The target was septation protein SpoVG from an unclassified Candidatus Omnitrophota bacterium, possibly a single domain of it.

Target sequence: MSKTMDIEVVDIRKINGEGNTRAFADLKVGEGLVVKGFTVMLGKRGVFVNMPRKVTKDGKWFDVVTPANEIIKRQIEEKVLEAYDRETDGVKN

The starting binder was a 115-residue nanobody: QLQLVESGGGLVQAGGSMRLSCAASRNIYKDKMGWHRQAPGKQRELVAKIFLGTTSYADSVKGRFTISRDNTKNTVYLQMNSLKVEDTAVYYCAARLLGEPESYWGQGTQVTVSS

The site centred on an acidic helical stretch of the target, including Glu78, Glu82 and Asp85, together with nearby strand and loop residues. Numbering is sequential along each chain and follows no antibody scheme. All structures and binding changes were computed by a predictive model, and none was measured.

## Mutant 1

Should the binder carry Phe51→Ile, Gly53→Lys and Leu98→Trp, its affinity was predicted to fall. In the starting baseline, binder Phe51 in CDR2 lay against target Leu81 and Asp85, and the Gly53 backbone hydrogen-bonded to target Glu82. Binder Leu98 in CDR3 nestled among target Val47, Tyr84 and Asp85. The mutant could not be placed reliably, and no single mutation could be blamed.

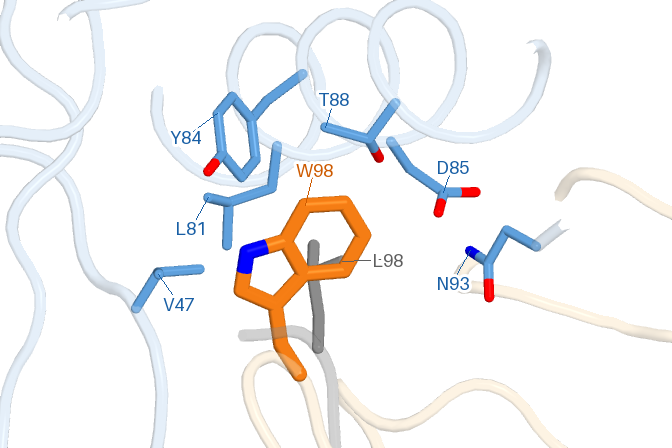
Leu98→Trp is overlaid on the earlier pose near target Val47, Tyr84 and Asp85, with the old side chain gray, the new one orange and target residues blue. Only one of the repeated predictions is pictured each time, with dashes for its possible hydrogen bonds; the text goes by what most predictions agree on, which may be fewer bonds.

## Mutant 2

In the predictions, Ser56→Asp appeared neutral and was not kept. Neither side chain at this CDR2 position made lasting contact with the target.

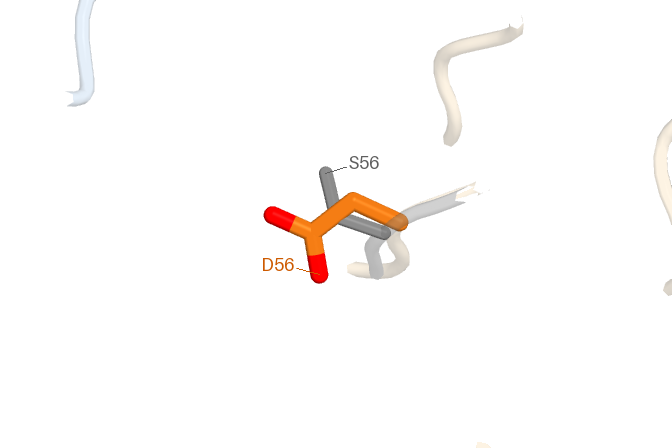
Ser56→Asp is shown with no target residue close enough to draw.

## Mutant 3

Relative to the baseline, the Gly53→Ala, Thr54→Val and Leu98→Phe mutant was expected to bind worse. Valine lacks the hydroxyl that binder Thr54 offered to target Glu82, and phenylalanine may have crowded the space beside target Val47. Without a dependable pose, both explanations remained tentative.

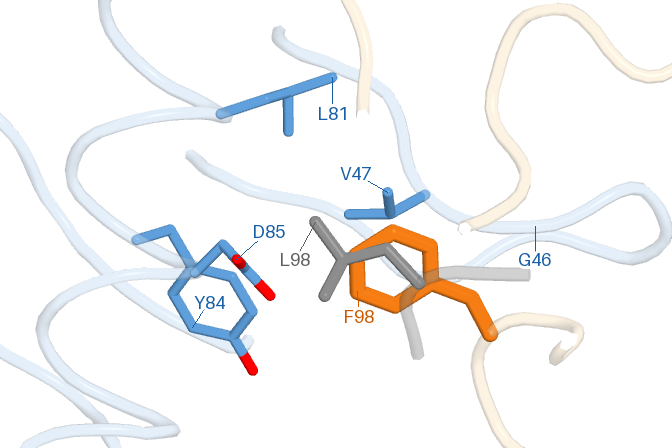
Leu98→Phe is shown near target Val47, Leu81, Tyr84 and Asp85.

## Mutant 4

In silico, the Lys32→Arg mutant's affinity was on par with the baseline. Binder Lys32 in CDR1 had formed salt bridges with target Asp85 and Asp89. Arginine kept the first and exchanged the second for a hydrogen bond to target Thr88, while binder Phe51 gained contact with target Glu82. The trade seemed even, and the baseline was unchanged.

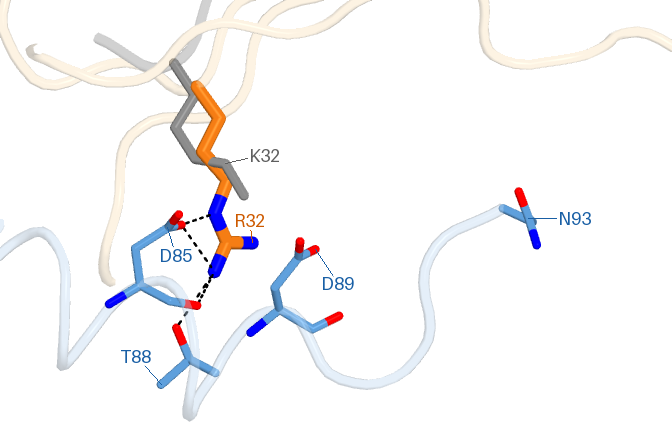
Lys32→Arg is shown near target Asp85, Thr88 and Asp89.

## Mutant 5

The Arg26→Met, Arg96→Gln and Leu97→Phe mutant lost predicted affinity. Binder Arg26 had sat near the like charge of target Arg45, binder Leu97 had rested on target Arg45 and Gly46, and binder Arg96 had no stable partner. Any relief of repulsion was apparently outweighed, but the complex was too uncertain to show how.

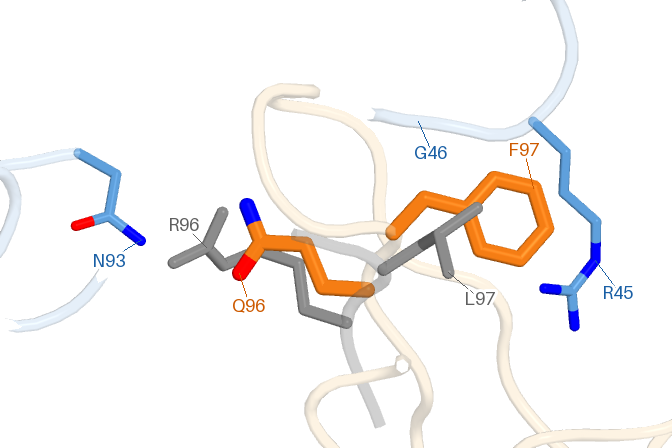
Leu97→Phe and Arg96→Gln are shown with target Arg45, Gly46 and Asn93.

## Mutant 6

Should the binder carry Gly53→His, its affinity was predicted to rise. Histidine preserved glycine's backbone hydrogen bond to target Glu82 and added both packing and a hydrogen bond with target Glu78. Binder Phe51 and Thr54 also gained contacts with that same Glu82. The polar ring probably helped CDR2 span both glutamates, and this mutant became the baseline.

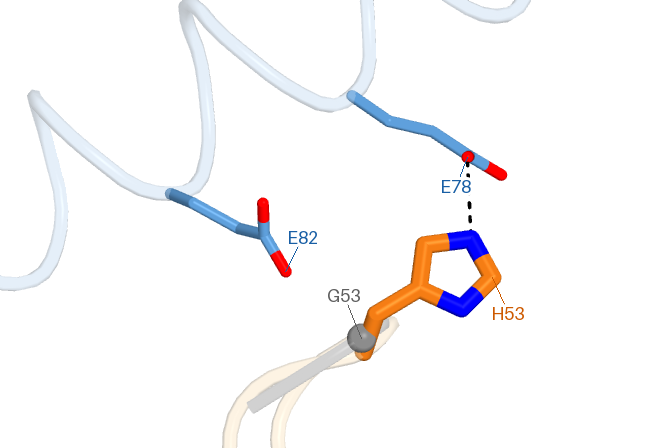
Gly53→His is shown with target Glu78 and Glu82.

## Mutant 7

As modelled, Lys49→Asn appeared to leave binding unchanged and was not adopted. In this baseline, the CDR2 lysine only grazed target Asp89, and asparagine merely brushed target Val91, Lys92 and Asn93, so little seemed to be at stake.

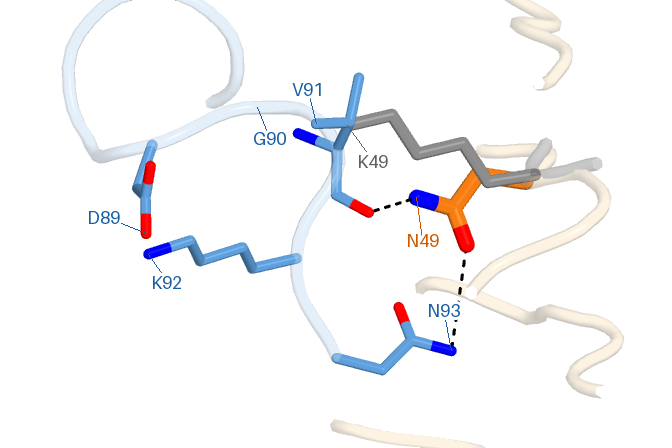
Lys49→Asn is shown beside target Asp89 through Asn93.

## Mutant 8

Relative to the baseline, His53→Arg was predicted to bind worse. Arginine still lay against target Glu78 and formed a salt bridge with it. However, its backbone no longer hydrogen-bonded to target Glu82, and binder Phe51 lost contact with that glutamate too. Charge pairing apparently did not compensate for a poorer fit along the helix.

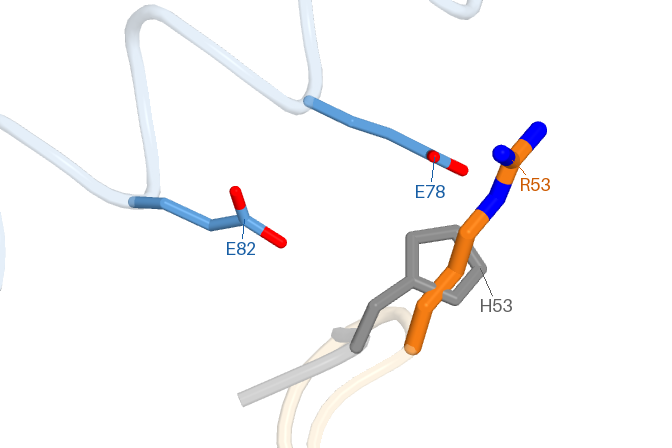
His53→Arg is shown with target Glu78 and Glu82.

## Mutant 9

In silico, the Leu98→Asp mutant's affinity declined sharply from the baseline. Leucine had made a backbone hydrogen bond with target Val47 and packed against target Val47, Tyr84 and Asp85. Aspartate yielded no credible pose, probably because it brought a negative charge to a partly hydrophobic patch beside another carboxylate.

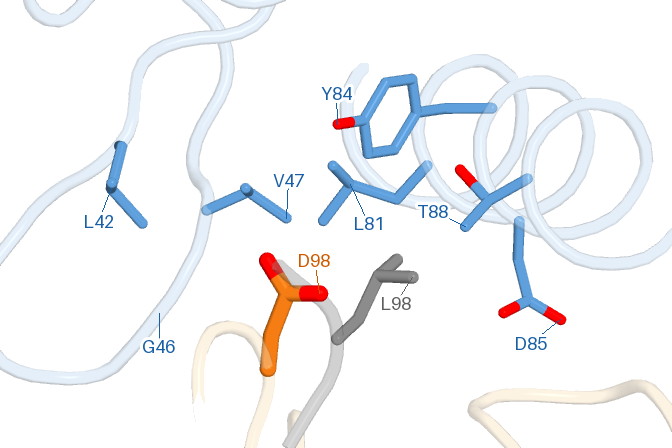
Leu98→Asp is shown near target Val47, Leu81, Tyr84 and Asp85.

## Mutant 10

The Arg26→Leu, Tyr29→Pro and Leu98→Val mutant lost much of its predicted affinity. Binder Arg26 had no regular partner by then, but binder Tyr29 in CDR1 had leaned on and hydrogen-bonded to target Glu78. Proline may have removed that support, and the shorter valine may have underfilled leucine's place. No reliable complex was available to distinguish these effects.

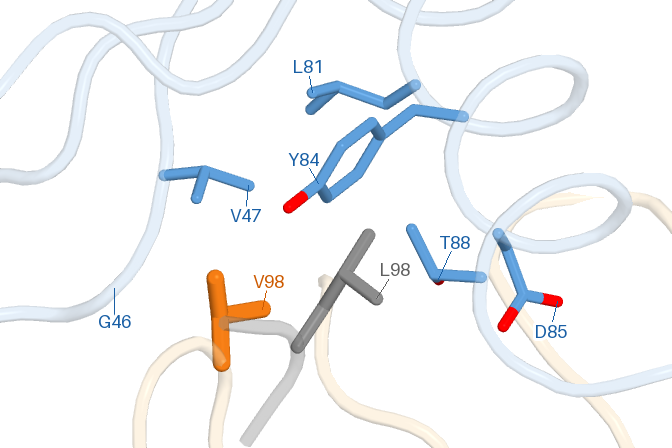
Leu98→Val is overlaid on the earlier pose near target Val47, Tyr84 and Asp85.

## Mutant 11

Should the binder carry Arg96→Leu, Leu98→Asp and Glu100→Met, its affinity was expected to fall steeply. Binder Arg96 had only skimmed target Asp89, and binder Glu100 had lightly touched target Leu42, Gly43 and Gly46. The pose was unresolved, but Leu98→Asp had been very damaging alone and could have accounted for the loss.

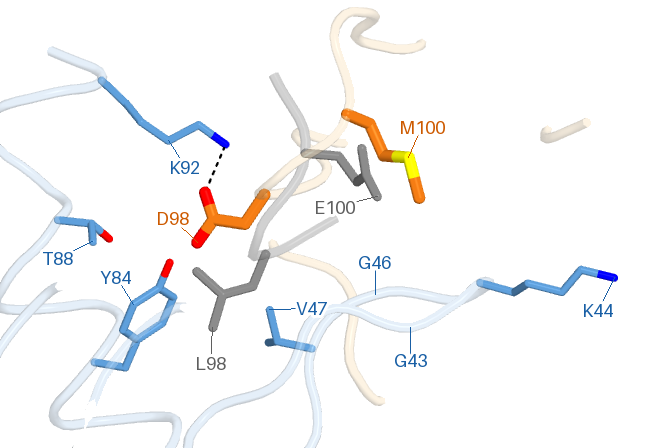
Leu98→Asp and Glu100→Met are shown near target Gly43, Gly46, Val47 and Tyr84.

## Mutant 12

In the predictions, Lys32→Arg, Leu52→Ile and Gly99→Asp together appeared to boost binding greatly, and all three entered the baseline. Binder Gly99 in CDR3 had scarcely reached target Leu42 and Val47, whereas aspartate formed a salt bridge with target Arg22 and a hydrogen bond to target Tyr84. Binder Ile52 kept leucine's packing against target Glu78 and Glu82 and extended it to Leu81. Binder Arg32 retained the salt bridge to target Asp85 and hydrogen-bonded to Thr88, but only packed against Asp89.

Binder Leu97 lost contact with target Arg45, and binder Leu98 lost its backbone bond to target Val47. Because Lys32→Arg had earlier been neutral, the other two mutations were plausible sources of the gain, though neither was tested alone.

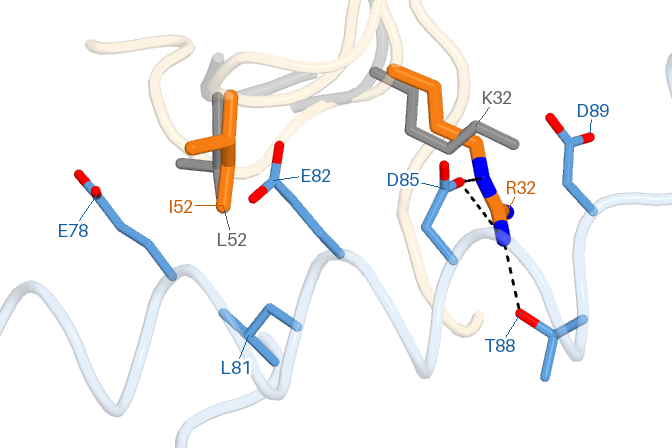
Lys32→Arg and Leu52→Ile are shown with target Glu78, Leu81, Glu82, Asp85, Thr88 and Asp89.

## Mutant 13

Relative to the baseline, Arg32→His was predicted to bind far worse. No trustworthy pose emerged. Histidine is shorter and mostly uncharged, so it probably could not replace the salt bridge to target Asp85 that both lysine and arginine had supplied.

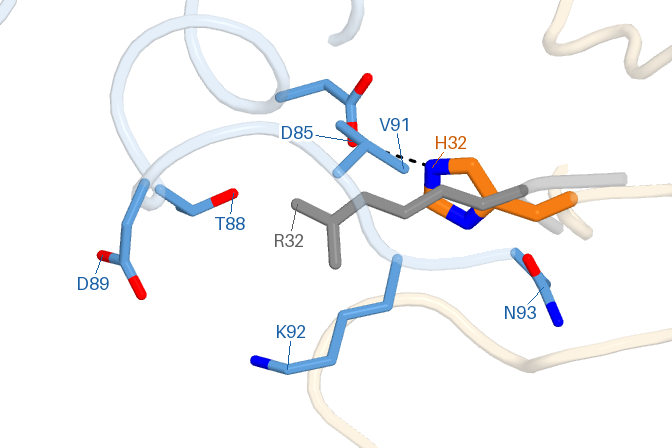
Arg32→His is shown near target Asp85, Thr88 and Asp89.

## Mutant 14

In silico, the Ala58→Val mutant's affinity roughly matched the baseline. Neither residue at this CDR2 position consistently engaged the target, and alanine was retained.

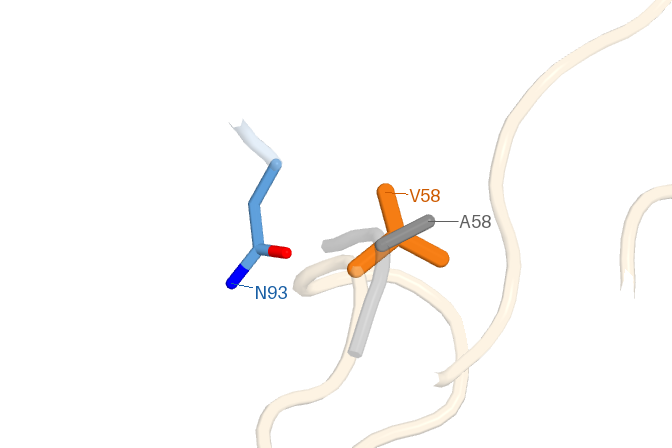
Ala58→Val is shown with target Asn93.

## Mutant 15

The His53→Tyr, Ser56→Ile and Asp99→Trp mutant suffered a large loss of predicted affinity. Tyrosine kept histidine's packing and backbone bond but lost its hydrogen bond to target Glu78. Isoleucine gave up a hydrogen bond that binder Ser56 by then made to target Asn93. Tryptophan settled against target Leu42 and Val47, abandoning Arg22 and Tyr84. Nonpolar contact seemed a poor substitute for these polar bonds, although their individual costs were not separated.

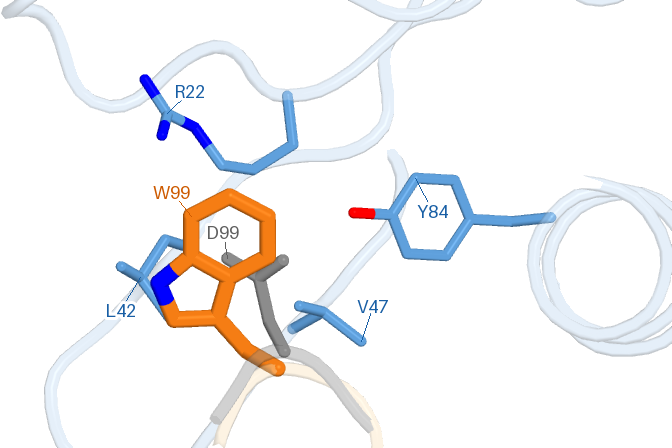
Asp99→Trp is shown with target Arg22, Leu42, Val47 and Tyr84.

## Mutant 16

Should the binder carry Thr54→Val, Ser56→Asp and Arg96→Gly, its affinity was predicted to drop sharply. Valine touched target Glu82 without threonine's hydrogen bonds, and aspartate lost serine's bond to target Asn93. Glycine removed the salt bridge to target Asp89 and the packing against Val91 that arginine made in this baseline. Binder Arg32 also lost contact with target Asp89. Any of these losses could have contributed, since the earlier neutral result for Ser56→Asp came when serine had no partner.

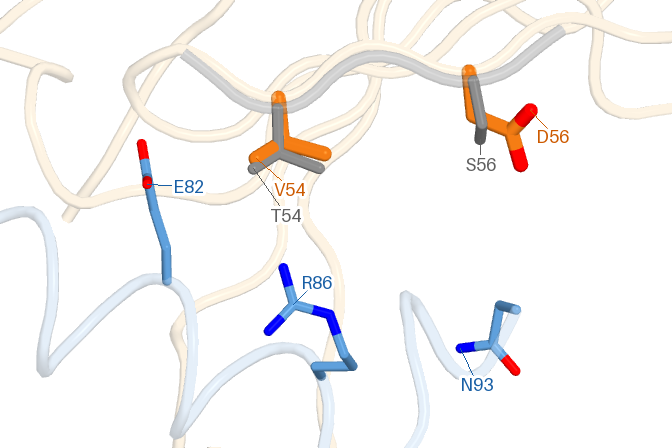
Thr54→Val and Ser56→Asp are shown with target Glu82, Arg86 and Asn93.

## Final design and target preferences

Mutant 12 was the best design, carrying Lys32→Arg, Leu52→Ile, Gly53→His and Gly99→Asp. It was predicted to bind far better than the start, with moderate confidence in the modelled interface.

Final sequence: QLQLVESGGGLVQAGGSMRLSCAASRNIYKDRMGWHRQAPGKQRELVAKIFIHTTSYADSVKGRFTISRDNTKNTVYLQMNSLKVEDTAVYYCAARLLDEPESYWGQGTQVTVSS

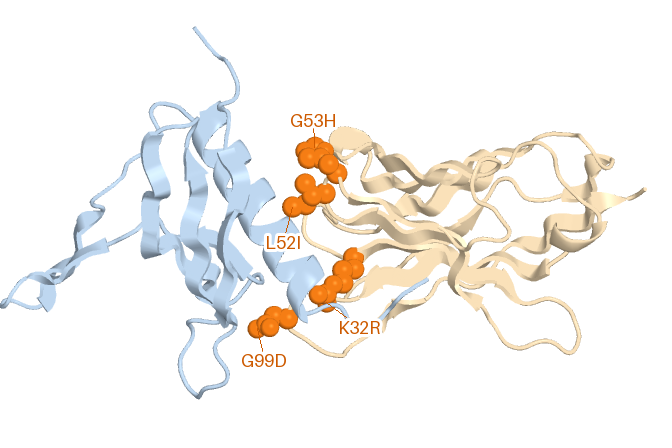
The final complex is shown with the target pale blue, the binder pale orange and side chains that differ from the start as orange spheres.

The predictions favored hydrogen-bond donors and positive charges along the target's acidic surface. Binder Tyr29 and His53 engaged target Glu78, binder Thr54 engaged target Glu82, and binder Lys30 paired with target Glu77. Lysine or arginine at binder position 32 suited target Asp85, while binder Lys49 and Arg96 met target Asp89. Binder Phe51 and Ile52 covered target Leu81, and binder Leu98 fitted against target Val47 and Tyr84. A negative charge found a partner at binder position 99, opposite target Arg22.

The clearest substitutions to avoid in the binder, according to the single-mutation predictions, were histidine at 32, arginine at 53 and aspartate at 98. The predictions also disfavored every combination that replaced Leu98, and those that stripped polar contacts from CDR2 and CDR3 together.